Designing a nanobody against a cellobiose PTS IIA component

The target is the cellobiose-specific PTS system IIA component from Malacoplasma iowae, possibly just one domain of it: MSFTYEKLAEVAFQIITFTGEAKSFAMLAIYAAKDKKFEEAKENIKKANENINKASEQHFDLIQKEASGETINVPLILMHAEDQLLSTQTLILMAEEMIDLHKKLAEK

The starting binder is a nanobody: QVQLVESGGGLVQPGGSLRLSCVDSRSISDFVMMNWYRQAPGKERELVAALLFRDFPRYADSVKGRFTISRDNAKNTVYLQMRDLKPEDTAVYYCNLRLGLGRPLGPWGQGTQVTVSS

This is the structural model for those sequences.
Amino acid sequence: MSFTYEKLAEVAFQIITFTGEAKSFAMLAIYAAKDKKFEEAKENIKKANENINKASEQHFDLIQKEASGETINVPLILMHAEDQLLSTQTLILMAEEMIDLHKKLAEK
Amino acid sequence: QVQLVESGGGLVQPGGSLRLSCVDSRSISDFVMMNWYRQAPGKERELVAALLFRDFPRYADSVKGRFTISRDNAKNTVYLQMRDLKPEDTAVYYCNLRLGLGRPLGPWGQGTQVTVSS
Repeated sequence: MSFTYEKLAEVAFQIITFTGEAKSFAMLAIYAAKDKKFEEAKENIKKANENINKASEQHFDLIQKEASGETINVPLILMHAEDQLLSTQTLILMAEEMIDLHKKLAEK
Repeated sequence: QVQLVESGGGLVQPGGSLRLSCVDSRSISDFVMMNWYRQAPGKERELVAALLFRDFPRYADSVKGRFTISRDNAKNTVYLQMRDLKPEDTAVYYCNLRLGLGRPLGPWGQGTQVTVSS
């Protein structure tokens, strides 16, 4: 075992932090699009993607160790962090669809 | 059943280039990680490149700047463009898909051999 509980919890908290920021920016993008502020919406999506990229980077090392045959005992907080990562990816995709929808509505 | 077919390997001289292909019989969604691994004789398998959410690439330090991962969704294909190949890049290369920290989504394929020698 190459990872301690403390190291895994640290990775989990970093993922949770970055996904929280990404979720916030994704929601701000939707709100901006509702107000027809489409450049602001685009900038907020960019910030959401930057944050989810940082979250994804946090566990790349863990995936690489698992590929080499290391067994990782995943604590519950890291499972929660993984759920936050995947749910945030979905939110960003949906936010982009909502922005596109509001653009089309503004053209009517 | 997930079926991934690797191709594009071969024998090249140091400094040469190869492009590996990984064809997936399914249409791959944006929610999975698309990965390239390699395993040299007597060594552990290592993750060399990953294509993350929104096609953000990640690379092992040993290949950074020399390898490029990309995909073509119309062809259900992931590519690994390898440049400036070195003898230590000699390995069987595999692709696989992953959802989060769990196991890869399907069985390992046969891989494609890359041999770098003068």

The site is mostly helical. It offers hydrophobic side chains such as Phe60, Ile63 and Leu93 among acidic ones such as Glu57, Glu66, Glu82 and Glu96. The nanobody meets it with its three CDR loops and part of its framework. Numbering runs sequentially along each chain, with no antibody scheme. All structures and binding effects here are computed, not measured.

Does tryptophan in place of Met33 in CDR1, with threonine in place of Phe56 in CDR2, do anything to binding? Met33 rests against target Ile63, and Phe56 against target Asn53. Yes, the pair is predicted to weaken it. The nanobody no longer docks convincingly. Tryptophan may be too bulky, but either edit could be responsible.

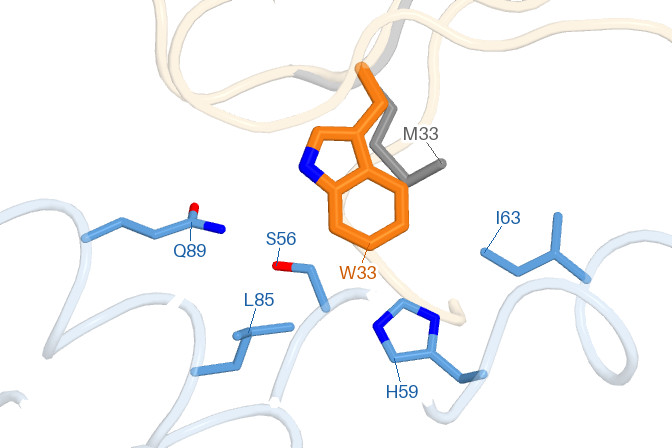
Tryptophan in place of Met33 near target His59 and Ile63, with the old side chain gray, the new one orange and target residues blue. In every panel, a dashed line is a polar contact in that particular model; the discussion ignores those that don't recur across predictions.

Do leucine in place of Arg98 and tyrosine in place of Leu99, both in CDR3, improve or worsen binding? Arg98 touches target Ile63 and forms a salt bridge with Glu66, while Leu99 touches target Leu86. Neither, by prediction, so the starting design stays. Leu98 keeps the Ile63 contact and Tyr99 finds no lasting partner, suggesting that the salt bridge is dispensable.

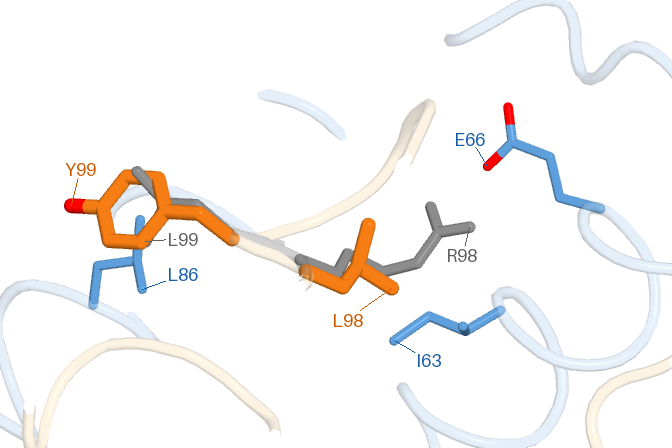
Leucine in place of Arg98 and tyrosine in place of Leu99, with target Ile63, Glu66 and Leu86.

What happens with glycine in place of Phe31, a CDR1 residue lying against target Thr90 and Leu93? Predicted binding goes down, and the nanobody's placement becomes uncertain. Glycine removes the ring and loosens the backbone, so the cost may come from lost hydrophobic cover, a floppier loop, or both.

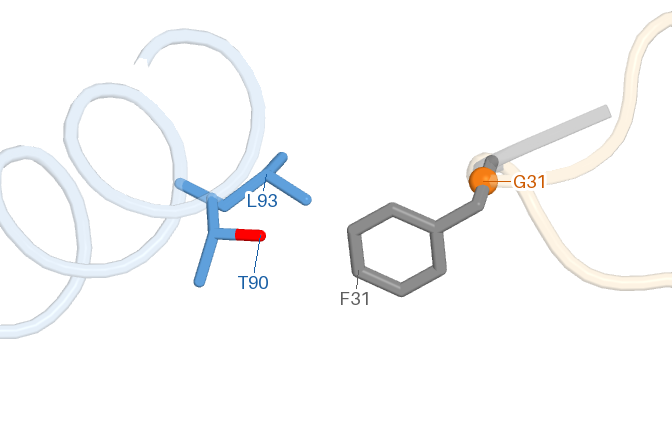
Glycine in place of Phe31, with target Thr90 and Leu93.

Does anything change with tyrosine in place of Phe53 and glutamine in place of Phe56? In CDR2, Phe53 nestles among target Ile52, Gln89, Ile92 and Leu93, and Phe56 meets Asn53. Yes, modelled binding weakens. No reliable arrangement emerges. A hydroxyl might sit poorly in that largely greasy patch, though losing the ring at 56 could matter too.

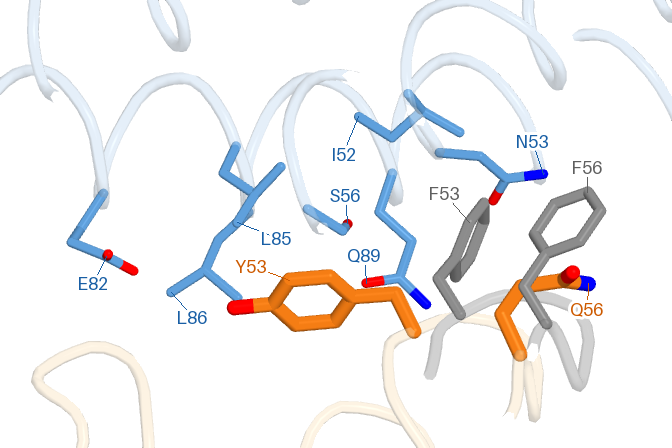
Tyrosine in place of Phe53 and glutamine in place of Phe56, with target residues including Ile52, Asn53 and Gln89.

Is binding better or worse with threonine in place of Phe56 and asparagine in place of Leu99? The old residues touch target Asn53 and Leu86, respectively. Worse, the prediction says, and again the docking is unsettled. Both edits trade a hydrophobic side chain for a smaller polar one, which may leave too little packing.

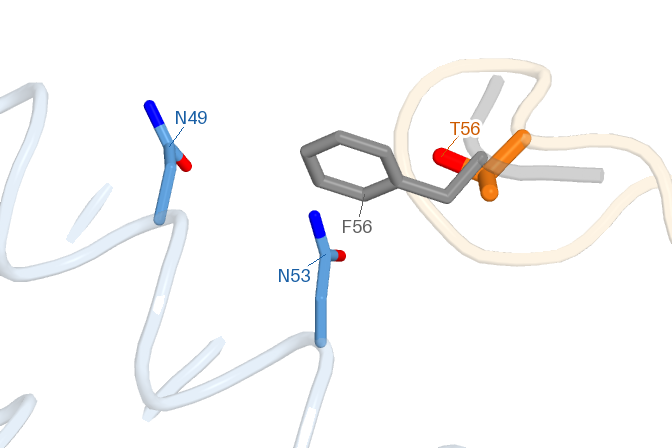
Threonine in place of Phe56, with target Asn49 and Asn53.

What becomes of binding with phenylalanine in place of Ala50 in CDR2 and tyrosine in place of Gly100 in CDR3? Ala50 touches target Phe60, and Gly100 only grazes Glu82. It is expected to stay put, and neither edit is kept. Phe50 reaches target Phe60 and Ile63, while Tyr100 meets Glu82 and hydrogen-bonds to Asp83. But the nanobody shifts, and its Phe31 and Phe53 lose some hydrophobic contacts, plausibly cancelling the gains.

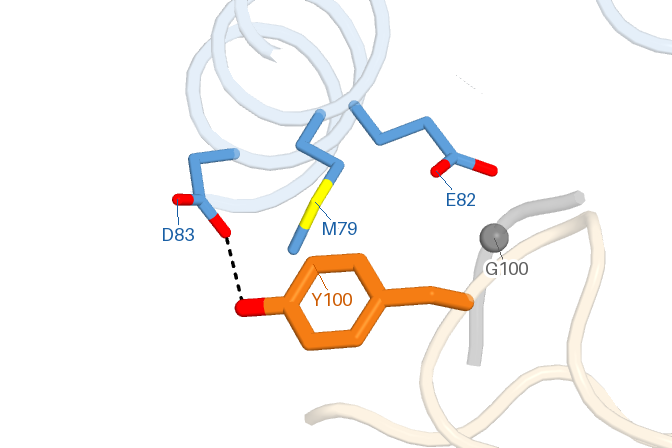
Tyrosine in place of Gly100 near target Met79, Glu82 and Asp83, with the old binder laid onto the new pose.

Do isoleucine in place of Arg98 and histidine in place of Leu101 affect binding? Arg98 meets target Ile63 and Glu66, while Leu101, also in CDR3, sits among target His59, Leu62, Ile63 and Leu78. Yes, they are predicted to weaken it, leaving no dependable model of the complex. Since leucine at 98 is tolerated, the likelier cause is polar histidine entering a mostly hydrophobic pocket.

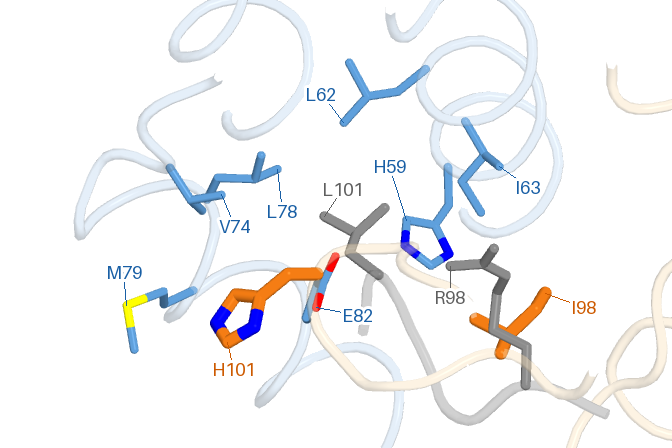
Histidine in place of Leu101 and isoleucine in place of Arg98, with target residues including His59, Leu62, Ile63 and Leu78.

Do methionine in place of Phe53 and isoleucine in place of Arg58 help or hurt? Phe53 occupies the target patch around Ile52 and Leu93. Arg58, in CDR2, hydrogen-bonds to target Asn53, pairs with Glu57 and leans on Phe60. The computed effect is about neutral, so the starting design stands. The nanobody shifts, with Met53 against target Leu86 and Ile58 against Ser56 and Phe60. New packing seems to compensate for the old.

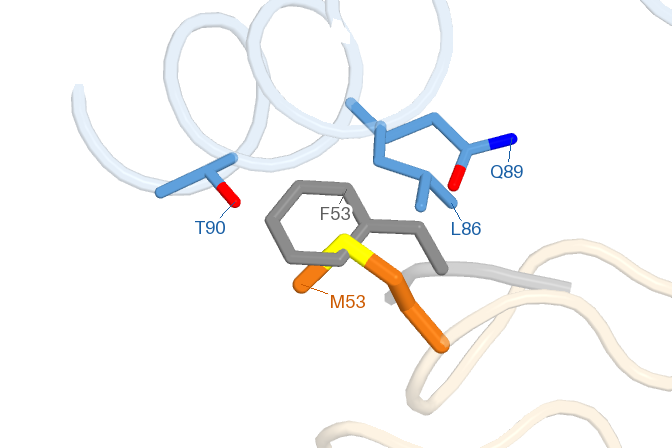
Methionine in place of Phe53 near target Leu86, Gln89 and Thr90, with the old binder laid onto the new pose.

What happens with asparagine in place of Phe56 and phenylalanine in place of Arg58? Both old residues contact target Asn53, and Arg58 also meets Glu57 and Phe60. Predicted binding hardly moves, and the pair is left behind. Asn56 still touches target Asn53 and Phe58 keeps only Phe60, so arginine's polar bonds appear to add little.

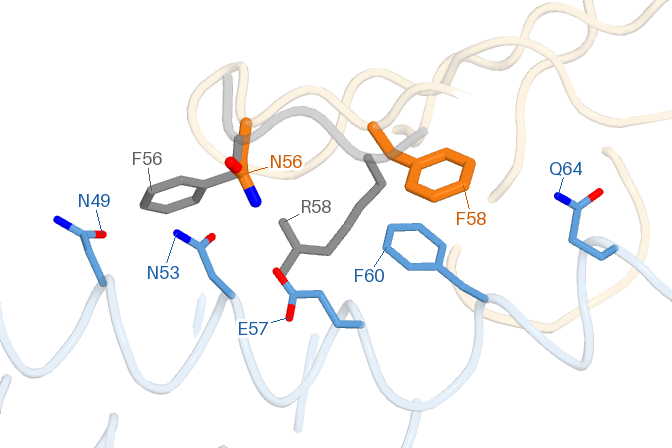
Phenylalanine in place of Arg58 and asparagine in place of Phe56, with target residues including Asn53, Glu57 and Phe60.

Does threonine in place of Arg58, the partner of target Asn53, Glu57 and Phe60, do anything on its own? Not really: it is modelled as neutral and is not kept. Thr58 retains the Phe60 contact. The salt bridge to Glu57 goes, as does binder Arg98's bridge to Glu66, at no evident cost. Exposed salt bridges often earn little because water competes for both charges.

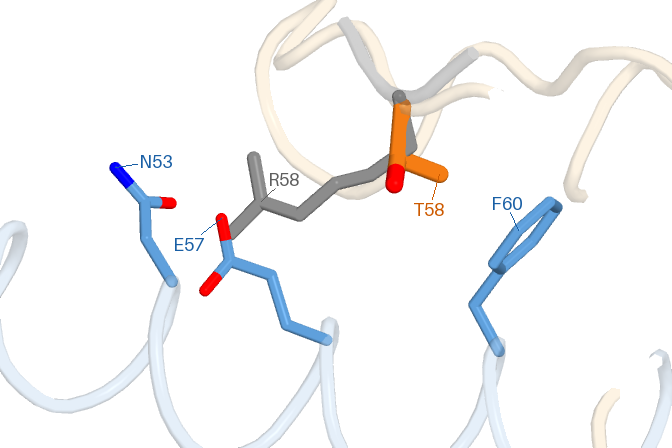
Threonine in place of Arg58, with target Asn53, Glu57 and Phe60.

Do phenylalanine in place of Leu52 and histidine in place of Phe56 improve or worsen binding? These CDR2 residues touch target Ser56 and Asn53, respectively. They improve it in the prediction, making this the best design so far. Phe52 stays against target Ser56, while His56 keeps Asn53 and adds a hydrogen bond to Glu57. Fuller packing and a ring able to donate a hydrogen bond could both contribute.

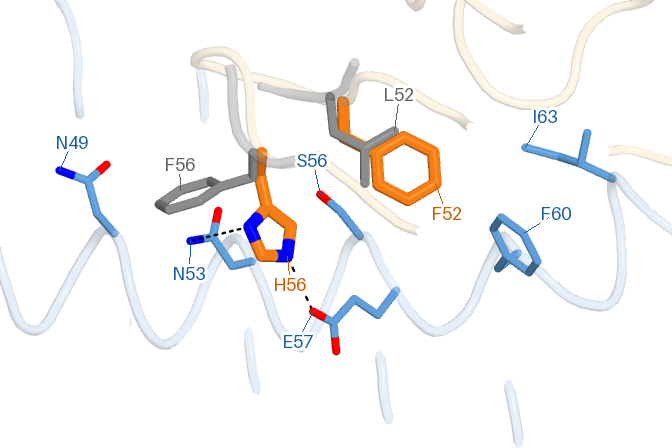
Phenylalanine in place of Leu52 and histidine in place of Phe56, with target residues including Asn53, Ser56 and Glu57.

Where does binding go with leucine in place of Phe52 and asparagine in place of His56? Phe52 lies on target Ser56, and His56 spans Asn53 and Glu57. It is expected to go down. Leu52 touches target Ser56 and Phe60, and Asn56 hydrogen-bonds to Asn53 but misses Glu57. That lost link or the smaller side chain at 52 may be the reason.

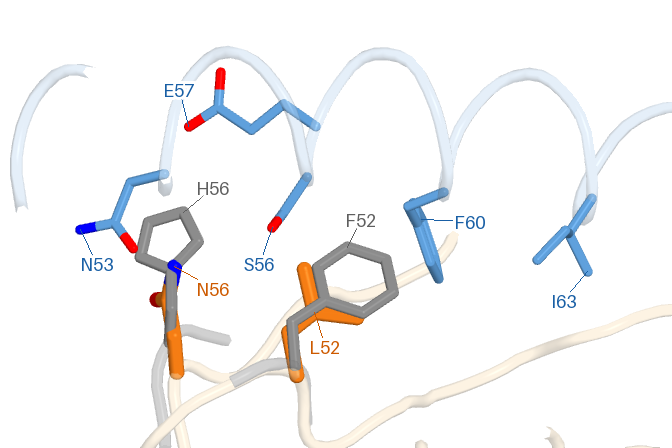
Leucine in place of Phe52 and asparagine in place of His56, with target residues including Asn53, Ser56, Glu57 and Phe60.

Do glutamine in place of Phe52 and tyrosine in place of Leu101 make a difference? Phe52 touches target Ser56, while Leu101 now meets His59, Leu62, Leu78 and Glu82. Yes, computed binding weakens. Tyr101 keeps the same partners and Gln52 even adds a hydrogen bond to the backbone of target Ser56, so the contacts don't explain the drop. Burying polar groups may cost more than it returns.

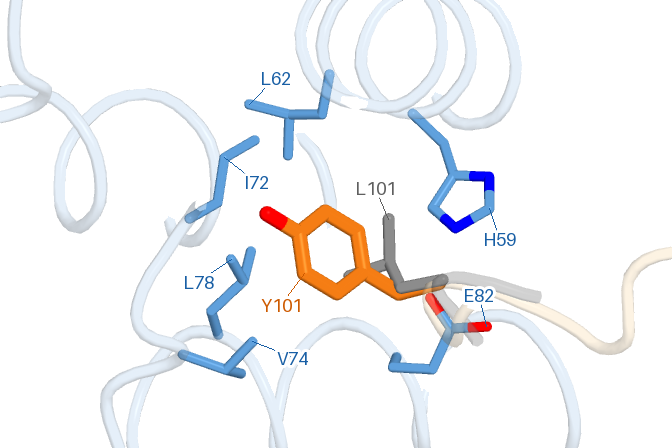
Tyrosine in place of Leu101, with target residues including His59, Leu62, Leu78 and Glu82.

Is binding better or worse with aspartate in place of Arg58 and leucine in place of Gly102? Arg58 rests on target Glu57 and Phe60, and Gly102 in CDR3 has no regular partner. Much better, by prediction, and this becomes the best design so far. Leu102 reaches target Val74 and Glu82, and binder Ala60 joins Asp58 against target Phe60. Asp58 also sits near the like-charged Glu57, so leucine's added packing is the easier explanation, though the edits are not tested apart.

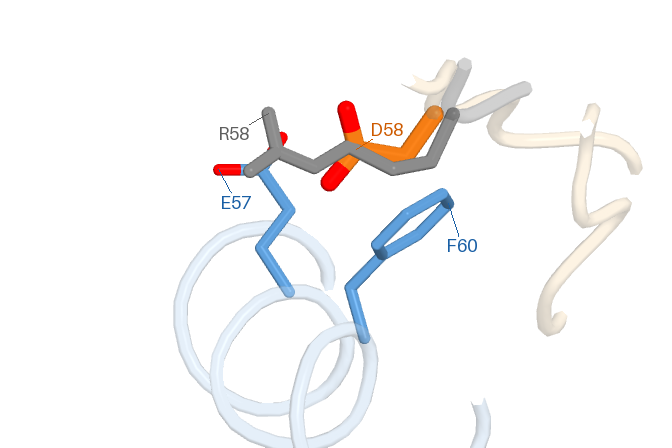
Aspartate in place of Arg58, with target Glu57 and Phe60.

What happens with lysine in place of Pro104, a CDR3 residue that just brushes target Glu66? Predicted binding stays about level, and proline remains. Lys104 forms no persistent contact, and binder Leu102 slips off target Val74. A positive charge merely near an acidic residue apparently brings little.

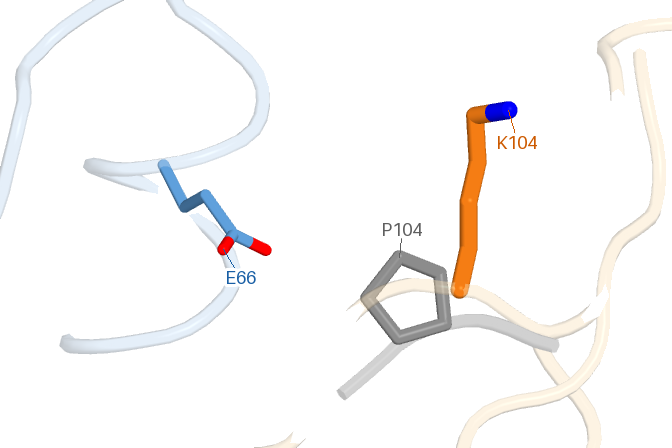
Lysine in place of Pro104, with target Glu66.

Do leucine in place of Phe52 and lysine in place of Tyr59 do anything to binding? Phe52 by now reaches target Ser56, His59 and Ile63, while Tyr59 in CDR2 skims Phe60. Yes, they are predicted to weaken it sharply. Leu52 holds only target Ser56, Lys59 stays marginal, and binder Leu101 loses target Glu82. The ring's lost reach is a likely cause, although lysine may share the blame.

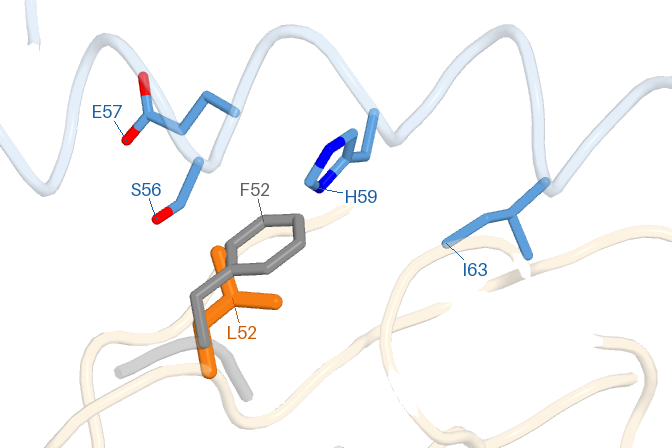
Leucine in place of Phe52, with target Ser56, Glu57, His59 and Ile63.

Does phenylalanine in place of Leu101 improve or worsen binding? In the best design so far, Leu101 contacts target His59 and Glu82. It improves modelled binding, and the edit is carried forward. Phe101 adds target Leu62 and Ile63, and neighboring Leu102 picks up target Met79, though binder Arg98 leaves Ile63. The pocket seems to suit a large ring without the polar groups of histidine or tyrosine.

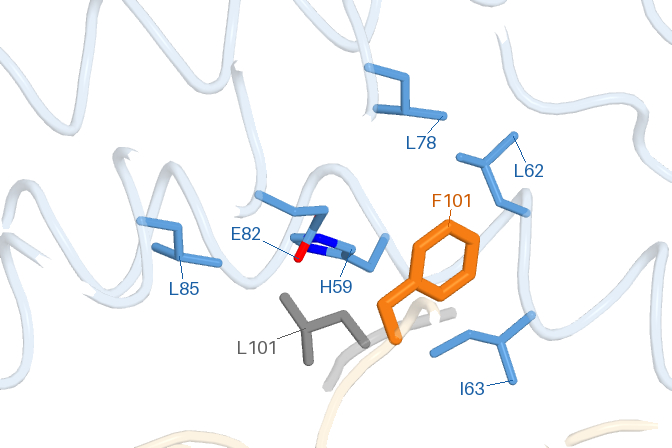
Phenylalanine in place of Leu101, with target residues including His59, Leu62, Ile63 and Glu82.

What happens with tyrosine in place of Asp58, which touches target Phe60 and lies close to the negative Glu57? Binding is predicted to go down. Tyr58 lies against both residues and removes the like-charge pairing, but binder Tyr37 loses target Ile63, and Phe52 loses His59 and Ile63. In this more developed interface, the added bulk may nudge better contacts apart.

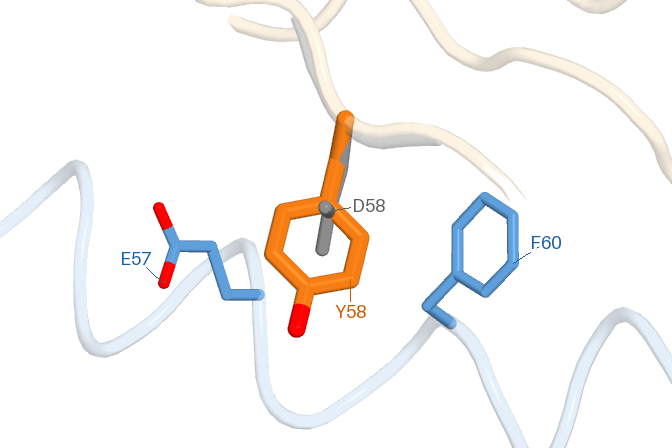
Tyrosine in place of Asp58, with target Glu57 and Phe60.

The best design overall carries Phe52, His56, Asp58, Phe101 and Leu102. It docks with confidence and is predicted to bind far better than the start. Its sequence is: QVQLVESGGGLVQPGGSLRLSCVDSRSISDFVMMNWYRQAPGKERELVAALFFRDHPDYADSVKGRFTISRDNAKNTVYLQMRDLKPEDTAVYYCNLRLGFLRPLGPWGQGTQVTVSS

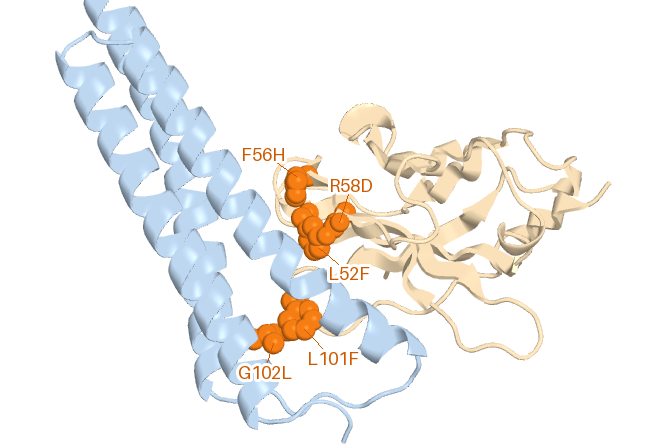
The whole final complex, with the target pale blue, the binder pale orange and side chains that differ from the start as orange spheres.

The predictions favor a binder that covers the target's hydrophobic surface around Phe60 and Ile63. Binder Met33, Tyr37, Leu47 and Ala50 provide the base, and phenylalanine at 101 fills the pocket by target His59 and Leu62. Toward the other end, binder Phe31 and Phe53 cover target Leu93, and Arg54 pairs with Glu96. With support only from paired edits, the predictions also favor phenylalanine at 52, histidine at 56 to hydrogen-bond with target Asn53 and Glu57, and leucine at 102 against target Val74 and Met79.

They argue against glycine at 31 and, less firmly, against smaller side chains at 52 or polar ones at 101. Position 58 accepts varied residues early on, but prefers aspartate to bulky tyrosine in the final design. Positive charge at 58, 98 or 104 shows no clear predicted benefit, despite the acidic residues nearby.